Interviewer: The target is a HicB-like antitoxin domain from Exiguobacterium, and the binder is a nanobody. Each chain is numbered sequentially from its first residue.

Target sequence: MQKFKYYAVITPDLEDGGFLVRFPDLENVYTEGETLLESVKHAEEVLESMLEVMIDYNDEFSPPSPVSEITIAEGESLVAVEVNVTPKGTTGDFRR

Starting binder sequence: QVQLVESGGGLVQAGGSLRLSCAASGRTRSINIVGWFRQAPGKEREIVGAIFSLNGFTYYADSVRGRVTISRDYAQNTVYLQMNSLKPEDTAVYYCAALTSERLRALENLDKIDYWGQGTQVTVSS

The predicted pose of the binder on its target:
Amino acid sequence: MQKFKYYAVITPDLEDGGFLVRFPDLENVYTEGETLLESVKHAEEVLESMLEVMIDYNDEFSPPSPVSEITIAEGESLVAVEVNVTPKGTTGDFRR
Amino acid sequence: QVQLVESGGGLVQAGGSLRLSCAASGRTRSINIVGWFRQAPGKEREIVGAIFSLNGFTYYADSVRGRVTISRDYAQNTVYLQMNSLKPEDTAVYYCAALTSERLRALENLDKIDYWGQGTQVTVSS
Repeated sequence: MQKFKYYAVITPDLEDGGFLVRFPDLENVYTEGETLLESVKHAEEVLESMLEVMIDYNDEFSPPSPVSEITIAEGESLVAVEVNVTPKGTTGDFRR
Repeated sequence: QVQLVESGGGLVQAGGSLRLSCAASGRTRSINIVGWFRQAPGKEREIVGAIFSLNGFTYYADSVRGRVTISRDYAQNTVYLQMNSLKPEDTAVYYCAALTSERLRALENLDKIDYWGQGTQVTVSS
């Protein structure tokens, strides 16, 4: 089991409602939610899942940036997201 | 409320190909992961692969990796399973499934699946 901590940026979607979630250090990791709380829950879930897949496939991914290097726009929120990633089994099945 | 309908199953010769479709209707914006499962006679339902709705990332079980491709048509709310080089052991009922969470590990527990399709039979003759 390995711990990962990345910052997510949450942006209100003023046109369609809800909230958009992106990870500045992980361009292919993003999600959304209807409420702020749901978007945070989805941020944790998608970070865990995408790290599991990238690790399973031996894909490279950026380490987390310190908070001082992350710039957000007016209206955006910055959230620290911590997940535990459990190594896959030997079969390559998605965590059985 | 989401409804999933599979189509494209049928009888095919070994070595052949099939493309299955999973059409979603209803509140499809809530769907974050779509998975494909299969169940052969006398066996437990097992994962074939999955796709993340927003970013299009895919995952495949080892037993089918290299022989299947999952893709999506975002405009039509349809996810496809392309199966190539089919073998008699691929004979099964194929189900699509949907999760409202982004947690891929939820596919490991069938009770955590939010929506199931009715299934489509695939039969591979030797």

How does the starting design sit?

Designer: Every structure and binding outcome we discuss comes from a prediction model, not from an experiment. In the modelled complex, CDR2 and CDR3 do most of the work. CDR2 lays L54 and N55 along the target's strand at Y30–E32, while F52 and F57 reach the helix around M50. CDR3 runs beside the acidic helix face: E102 meets T31 and E45, R103 pairs with E48, and R105 pairs with E52. Y59, L104 and E108 gather near the target's F94.

Interviewer: What's the binding verdict on E108→V?

Designer: E108, in CDR3, rests against the target's F94. The predicted verdict is unfavorable: weaker binding, so the working design stays. V108 still touches F94 and adds D93, so the contacts don't explain the loss.

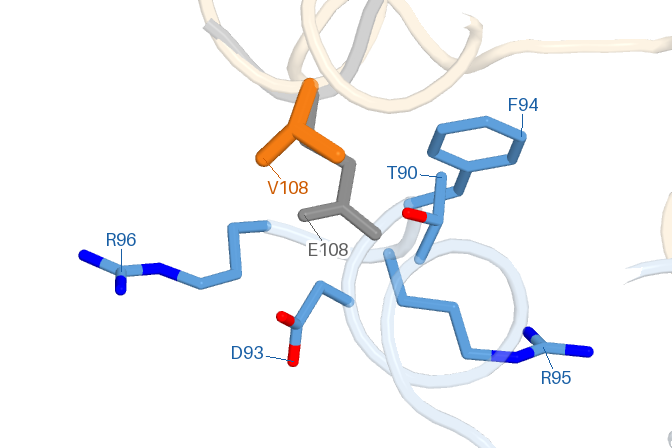
E108→V in the binder, with the old side chain gray, the new one orange and target residues including D93 and F94 blue. Each close-up shows one of several predicted models, with close polar atoms joined by dashes; the text goes by what most predictions agree on, which may be fewer bonds.

Interviewer: Does the T100→V/R105→Q variant show enhanced affinity over the working design?

Designer: T100 only grazes the target's H42. R105 does more: it lies along E52 and F94, forms a salt bridge with E52 and hydrogen-bonds to the backbone of T86. The prediction is no, binding is strongly diminished, and the pair is dropped. Q105 still touches E52 and F94 but loses both polar links. Glutamine carries no charge to pair with E52, a likely factor, though the two replacements aren't separated.

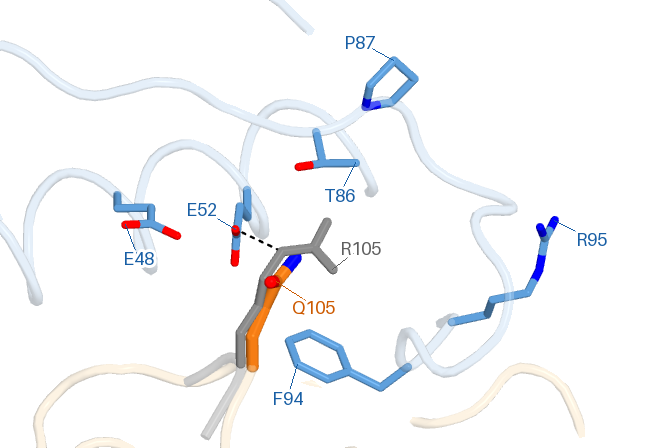
R105→Q in the binder, beside target residues E52, T86 and F94.

Interviewer: Compare the F52→V/R103→T variant with the working design: which is expected to bind the target more tightly?

Designer: F52, in CDR2, covers S49 and M50 on the target helix; R103, in CDR3, contacts E45 and pairs with E48. The working design does, by a wide predicted margin, and it stays. The variant has no reliable modelled placement, so there are no new contacts to read. Losing an aromatic ring and a positive charge together plausibly hurts, but the shares are unknown.

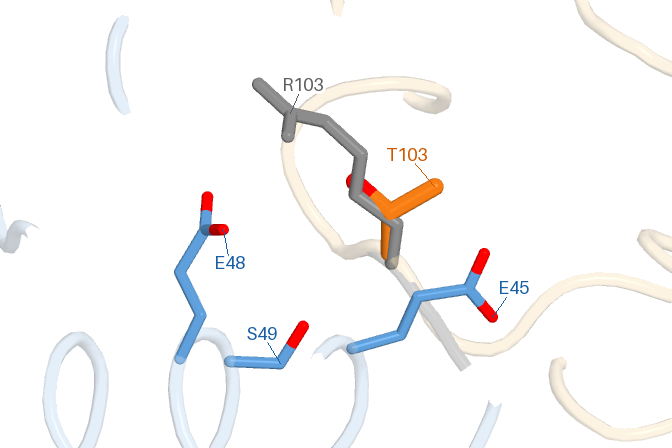
R103→T laid onto the earlier design's pose, near target residues E45, E48 and S49.

Interviewer: Characterise the predicted binding outcome of E102→L.

Designer: E102's side chain hydrogen-bonds to T31 and lies against T31, H42, E45 and V46. Its backbone also bonds to E45 and S49. Predicted binding is essentially unchanged, and the replacement isn't carried forward. L102 gives up T31 but keeps the other contacts, backbone bonds included, while the binder's R103 gains a salt bridge with E45. Those gains and losses may roughly cancel.

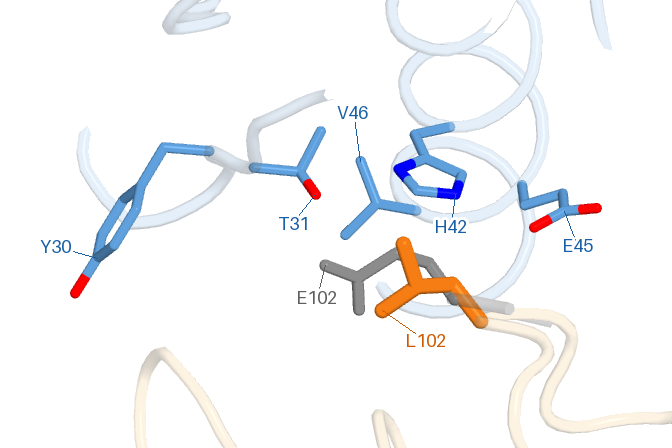
E102→L in the binder, among target residues T31, H42, E45 and V46.

Interviewer: In a hypothetical where the working design acquires N55→Y/Y59→L, which direction would binding move?

Designer: Both are CDR2 residues whose side chains hydrogen-bond to target backbone, N55 at N28 and Y59 at F94. N55 also touches Y30, and Y59 lies on F94. Downward, the model predicts, so neither is kept. Y55 now reaches Y30 and M50, L59 still touches F94, and the whole pose shifts. Both side-chain hydrogen bonds disappear; leucine cannot make one at all. That probably contributes.

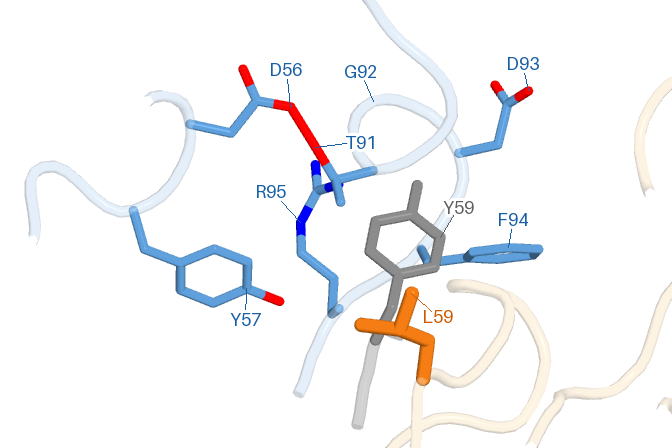
Y59→L in the binder, near target residues D56, Y57 and F94.

Interviewer: What's the binding verdict on R103→K/R105→E?

Designer: These are the two arginines facing the acidic helix, R103 paired with E48 and R105 with E52. R105 also bonds to T86's backbone. Unfavorable: weaker binding is predicted, and the working design stands. K103 keeps contact with E45 but not the salt bridge. E105 sits close to E48 and E52, negative near negative, and that repulsion is a reasonable suspect.

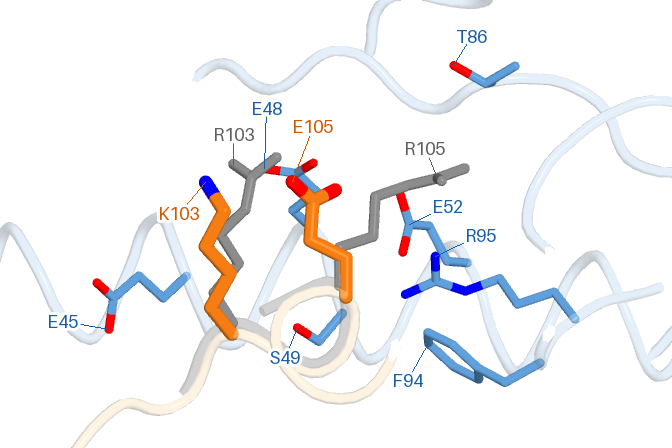
R103→K and R105→E in the binder, facing target residues E45, E48 and E52.

Interviewer: Does the S101→Y/L104→A variant show enhanced affinity over the working design?

Designer: S101 makes only slight contact with E45. L104 lies against F94, and its backbone bonds to S49. No, affinity is predicted to be greatly diminished, and the pair is set aside. The model finds no dependable placement for it. A bulky ring at 101 and a smaller side chain at 104 may both disturb the CDR3 fit, but nothing here tells them apart.

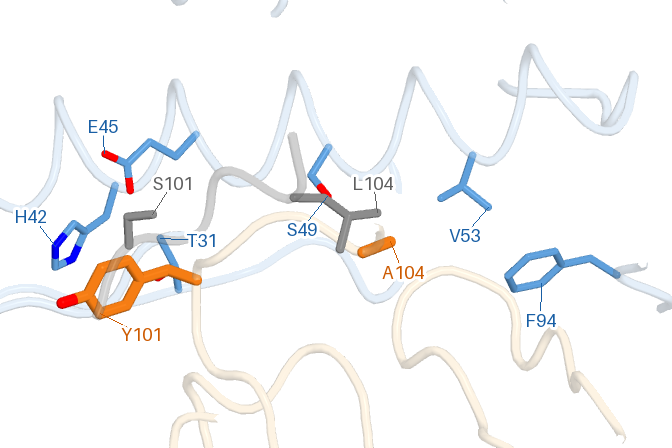
S101→Y and L104→A in the binder, near target residues E45, S49 and F94.

Interviewer: Compare the F52→Y/R103→L variant with the working design: which is expected to bind more tightly?

Designer: F52 is the ring over S49 and M50, and R103 is the partner of E45 and E48. The working design is, with a large predicted gap, so it remains in place. Again the variant lacks a trustworthy pose. Tyrosine keeps the ring, so lost aromaticity can't be the reason this time; the missing charge at 103 may matter, but that is unproven.

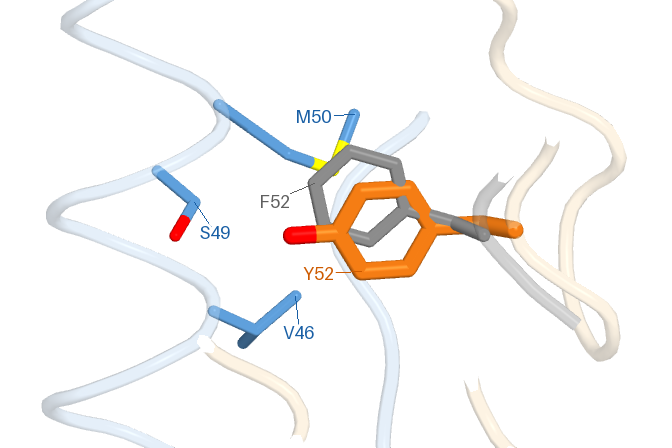
F52→Y in the binder, over target residues V46, S49 and M50.

Interviewer: Characterise the predicted binding outcome of Y59→D/L104→H.

Designer: Y59 covers F94 and bonds to its backbone; L104 also touches F94, with its backbone held by S49. Binding is predicted to be badly impaired, and neither replacement is kept. Yet contacts are plentiful: H104 reaches S49, E52, V53 and F94, and D59 bonds to Y57. D59 also sits near the target's D56, and that like-charge clash is one possible cost.

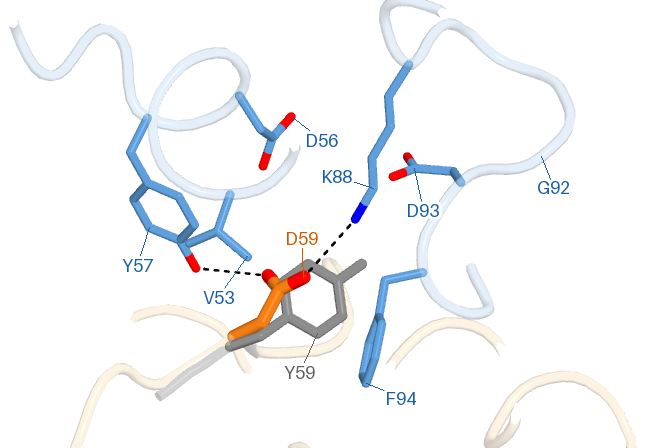
Y59→D in the binder, near target residues D56, Y57 and F94.

Interviewer: In a hypothetical where the working design acquires L54→V/E102→S, which direction would binding move?

Designer: L54 covers Y30, T31 and E32 on the strand, and E102 spans T31 and the helix. Steeply downward, by prediction, so the working design is unchanged. No convincing pose emerges. Both new side chains are smaller, which may leave the surface underfilled. L102, which keeps its bulk, is neutral when tested alone.

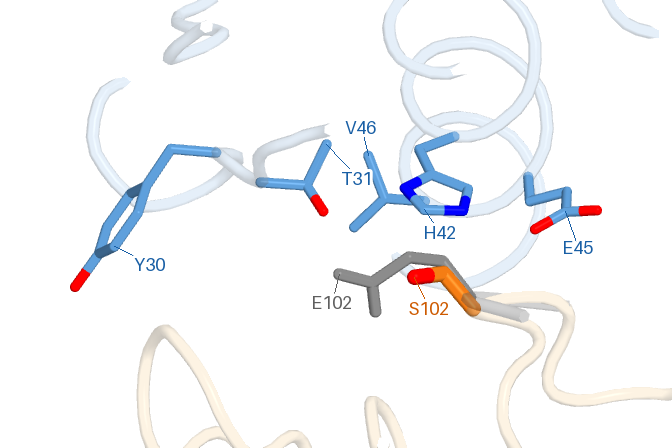
E102→S in the binder, near target residues T31, H42, E45 and V46.

Interviewer: What's the binding verdict on L54→Y/R103→K?

Designer: L54 lies on Y30, T31 and E32; R103 contacts E45 and pairs with E48. Unfavorable: the model expects weaker binding, and the pair is rejected. Y54 touches the same three residues as leucine, while K103 keeps E45 without the salt bridge to E48. That lost pairing may contribute, though Y54 isn't cleared of blame.

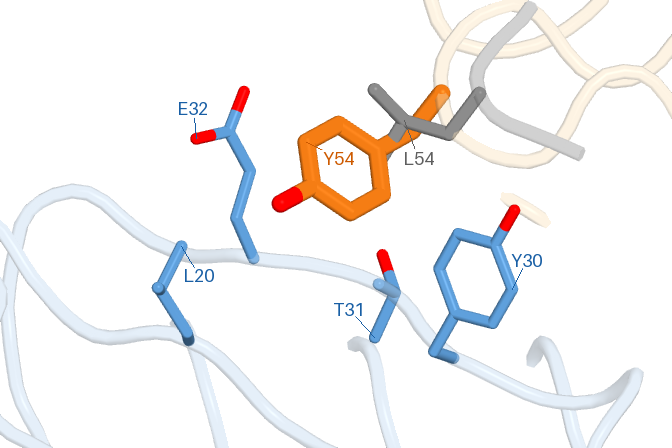
L54→Y in the binder, over target residues Y30, T31 and E32.

Interviewer: Does the F57→H variant show enhanced affinity over the working design?

Designer: F57, in CDR2, touches N28, M50 and V53. No, predicted affinity is comparable, and phenylalanine stays. H57 holds N28 and M50 but gives up V53. It is still an aromatic ring, which may be why little changes.

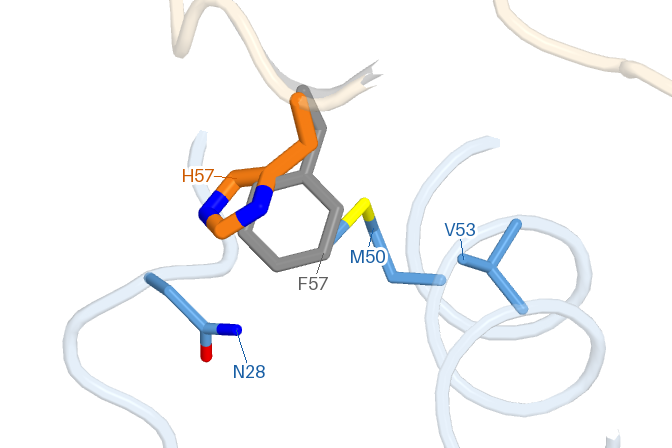
F57→H in the binder, among target residues N28, M50 and V53.

Interviewer: Compare the T58→A/E108→D variant with the working design: which is expected to bind more tightly?

Designer: T58 makes only marginal contact with V53 and Y57, while E108 rests on F94. The variant is, according to the prediction, and both replacements enter the working design. A58 and D108 themselves touch little, but the binder's Y59 gains a hydrogen bond to D56. That may help; the contacts don't show which replacement deserves credit.

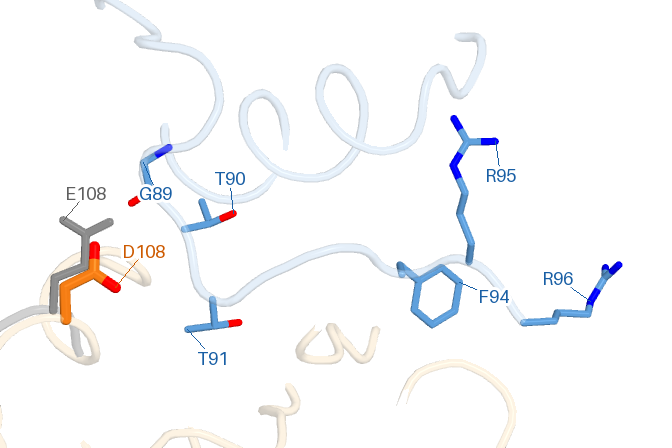
E108→D in the binder, near target residues T91 and F94.

Interviewer: Characterise the predicted binding outcome of F57→Y/K112→E, made on that updated design.

Designer: F57 now touches M50, V53 and Y57, and K112 has no steady target contact. Binding is predicted to improve, and both replacements are carried forward. Y57 of the binder keeps M50 and V53 and adds a hydrogen bond to D59. Tyrosine offers a ring plus a polar hydroxyl, a likely source of the gain. E112 still contacts nothing, but its effect isn't isolated.

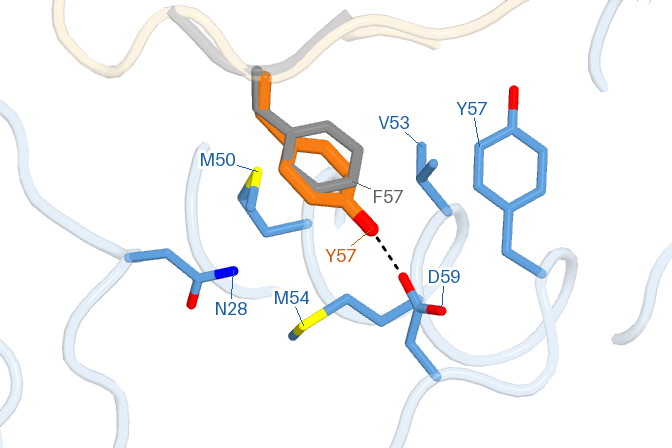
F57→Y in the binder, near target residues M50, V53 and D59.

Interviewer: In a hypothetical where the working design acquires D108→P/L110→N, which direction would binding move?

Designer: D108 is modelled against F94 here, and L110 has no steady contact. Sharply downward, by prediction, so D108 and L110 stay. The variant has no dependable pose. Proline is rigid and may upset the CDR3 loop, but L110→N could equally be involved.

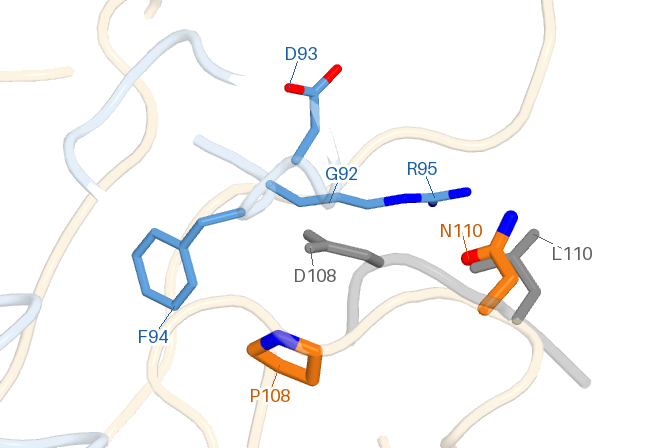
D108→P and L110→N laid onto the earlier design's pose, near target residues D93 and F94.

Interviewer: What's the binding verdict on N55→R/L104→G?

Designer: N55 bonds to N28's backbone and touches Y30; L104 lies on F94, its backbone bonded to S49. Unfavorable: much weaker binding is predicted, and the working design holds. No pose can be trusted. Glycine has no side chain to cover F94, and arginine is far bulkier than asparagine; either could matter.

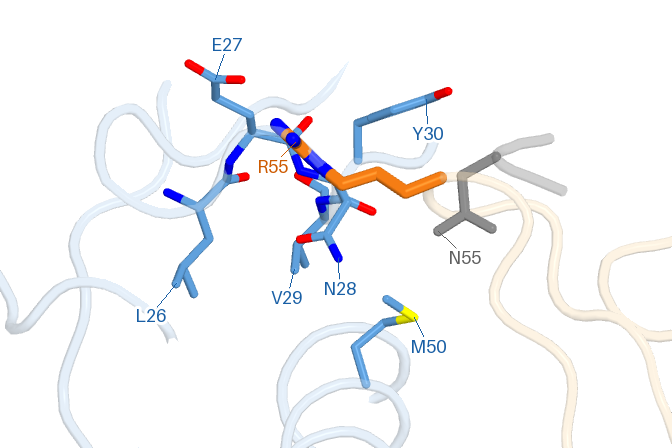
N55→R laid onto the earlier design's pose, near target residues N28 and Y30.

Interviewer: Does the N32→K variant show enhanced affinity over the working design?

Designer: N32, in CDR1, just brushes H42. Yes, enhanced affinity is predicted, and K32 joins the working design. It forms a salt bridge with the target's E32, while Y59 loses a contact with R95. As a single replacement, the gain belongs to it, and opposite charges meeting is the likely reason.

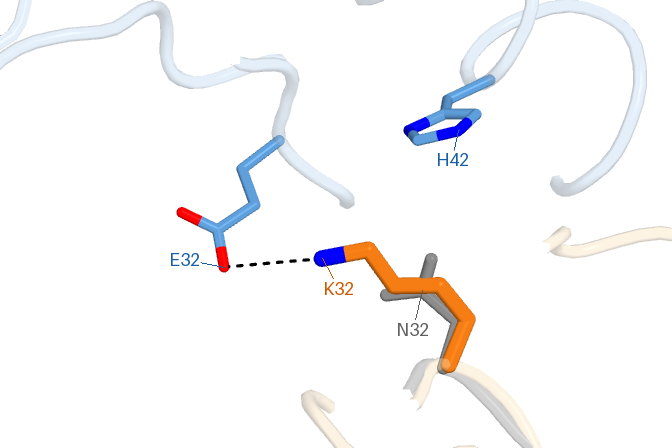
N32→K in the binder, near target residues E32 and H42.

Interviewer: So which design ends up best?

Designer: The one carrying N32→K, F57→Y, T58→A, E108→D and K112→E. It is predicted to bind far better than the start.

Final binder sequence: QVQLVESGGGLVQAGGSLRLSCAASGRTRSIKIVGWFRQAPGKEREIVGAIFSLNGYAYYADSVRGRVTISRDYAQNTVYLQMNSLKPEDTAVYYCAALTSERLRALDNLDEIDYWGQGTQVTVSS

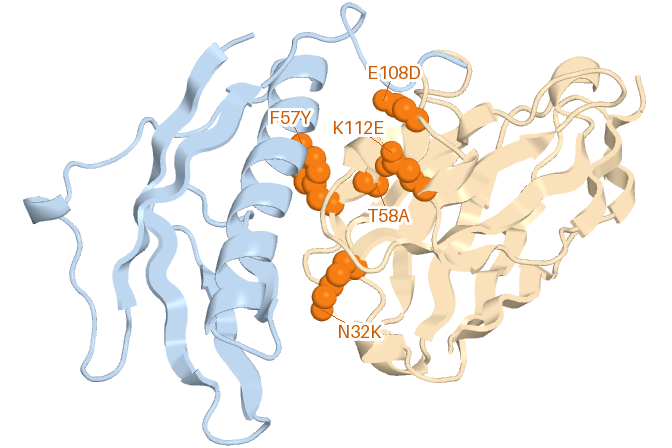
The whole final complex, with the target pale blue, the binder pale orange and the side chains that differ from the start as orange spheres.

Interviewer: What does this target want from a binder?

Designer: The predictions favor positive charge facing its acidic patches. K32 meets E32, and R105 meets E52; glutamine or glutamate at 105 appears only in weakened pairs. Arginine at 103 also looks worth keeping, since threonine, leucine and lysine all come in losing pairs.

In CDR2, they favor an aromatic residue at 57, ideally tyrosine, which can reach D59; histidine is neutral. F52, L54, N55 and Y59 are best left alone, as every pair altering them loses, though no test isolates any of them. The same holds for L104, where alanine, histidine and glycine all accompany large losses.

Position 102 tolerates leucine, but serine appears in a failed pair. At 108, aspartate sits in a winning pair, valine alone is worse, and proline falls in a failed pair. The things to avoid are negative charge near E48, E52 or D56, and several contact residues changed at once. Whether any of these designs really binds remains unknown.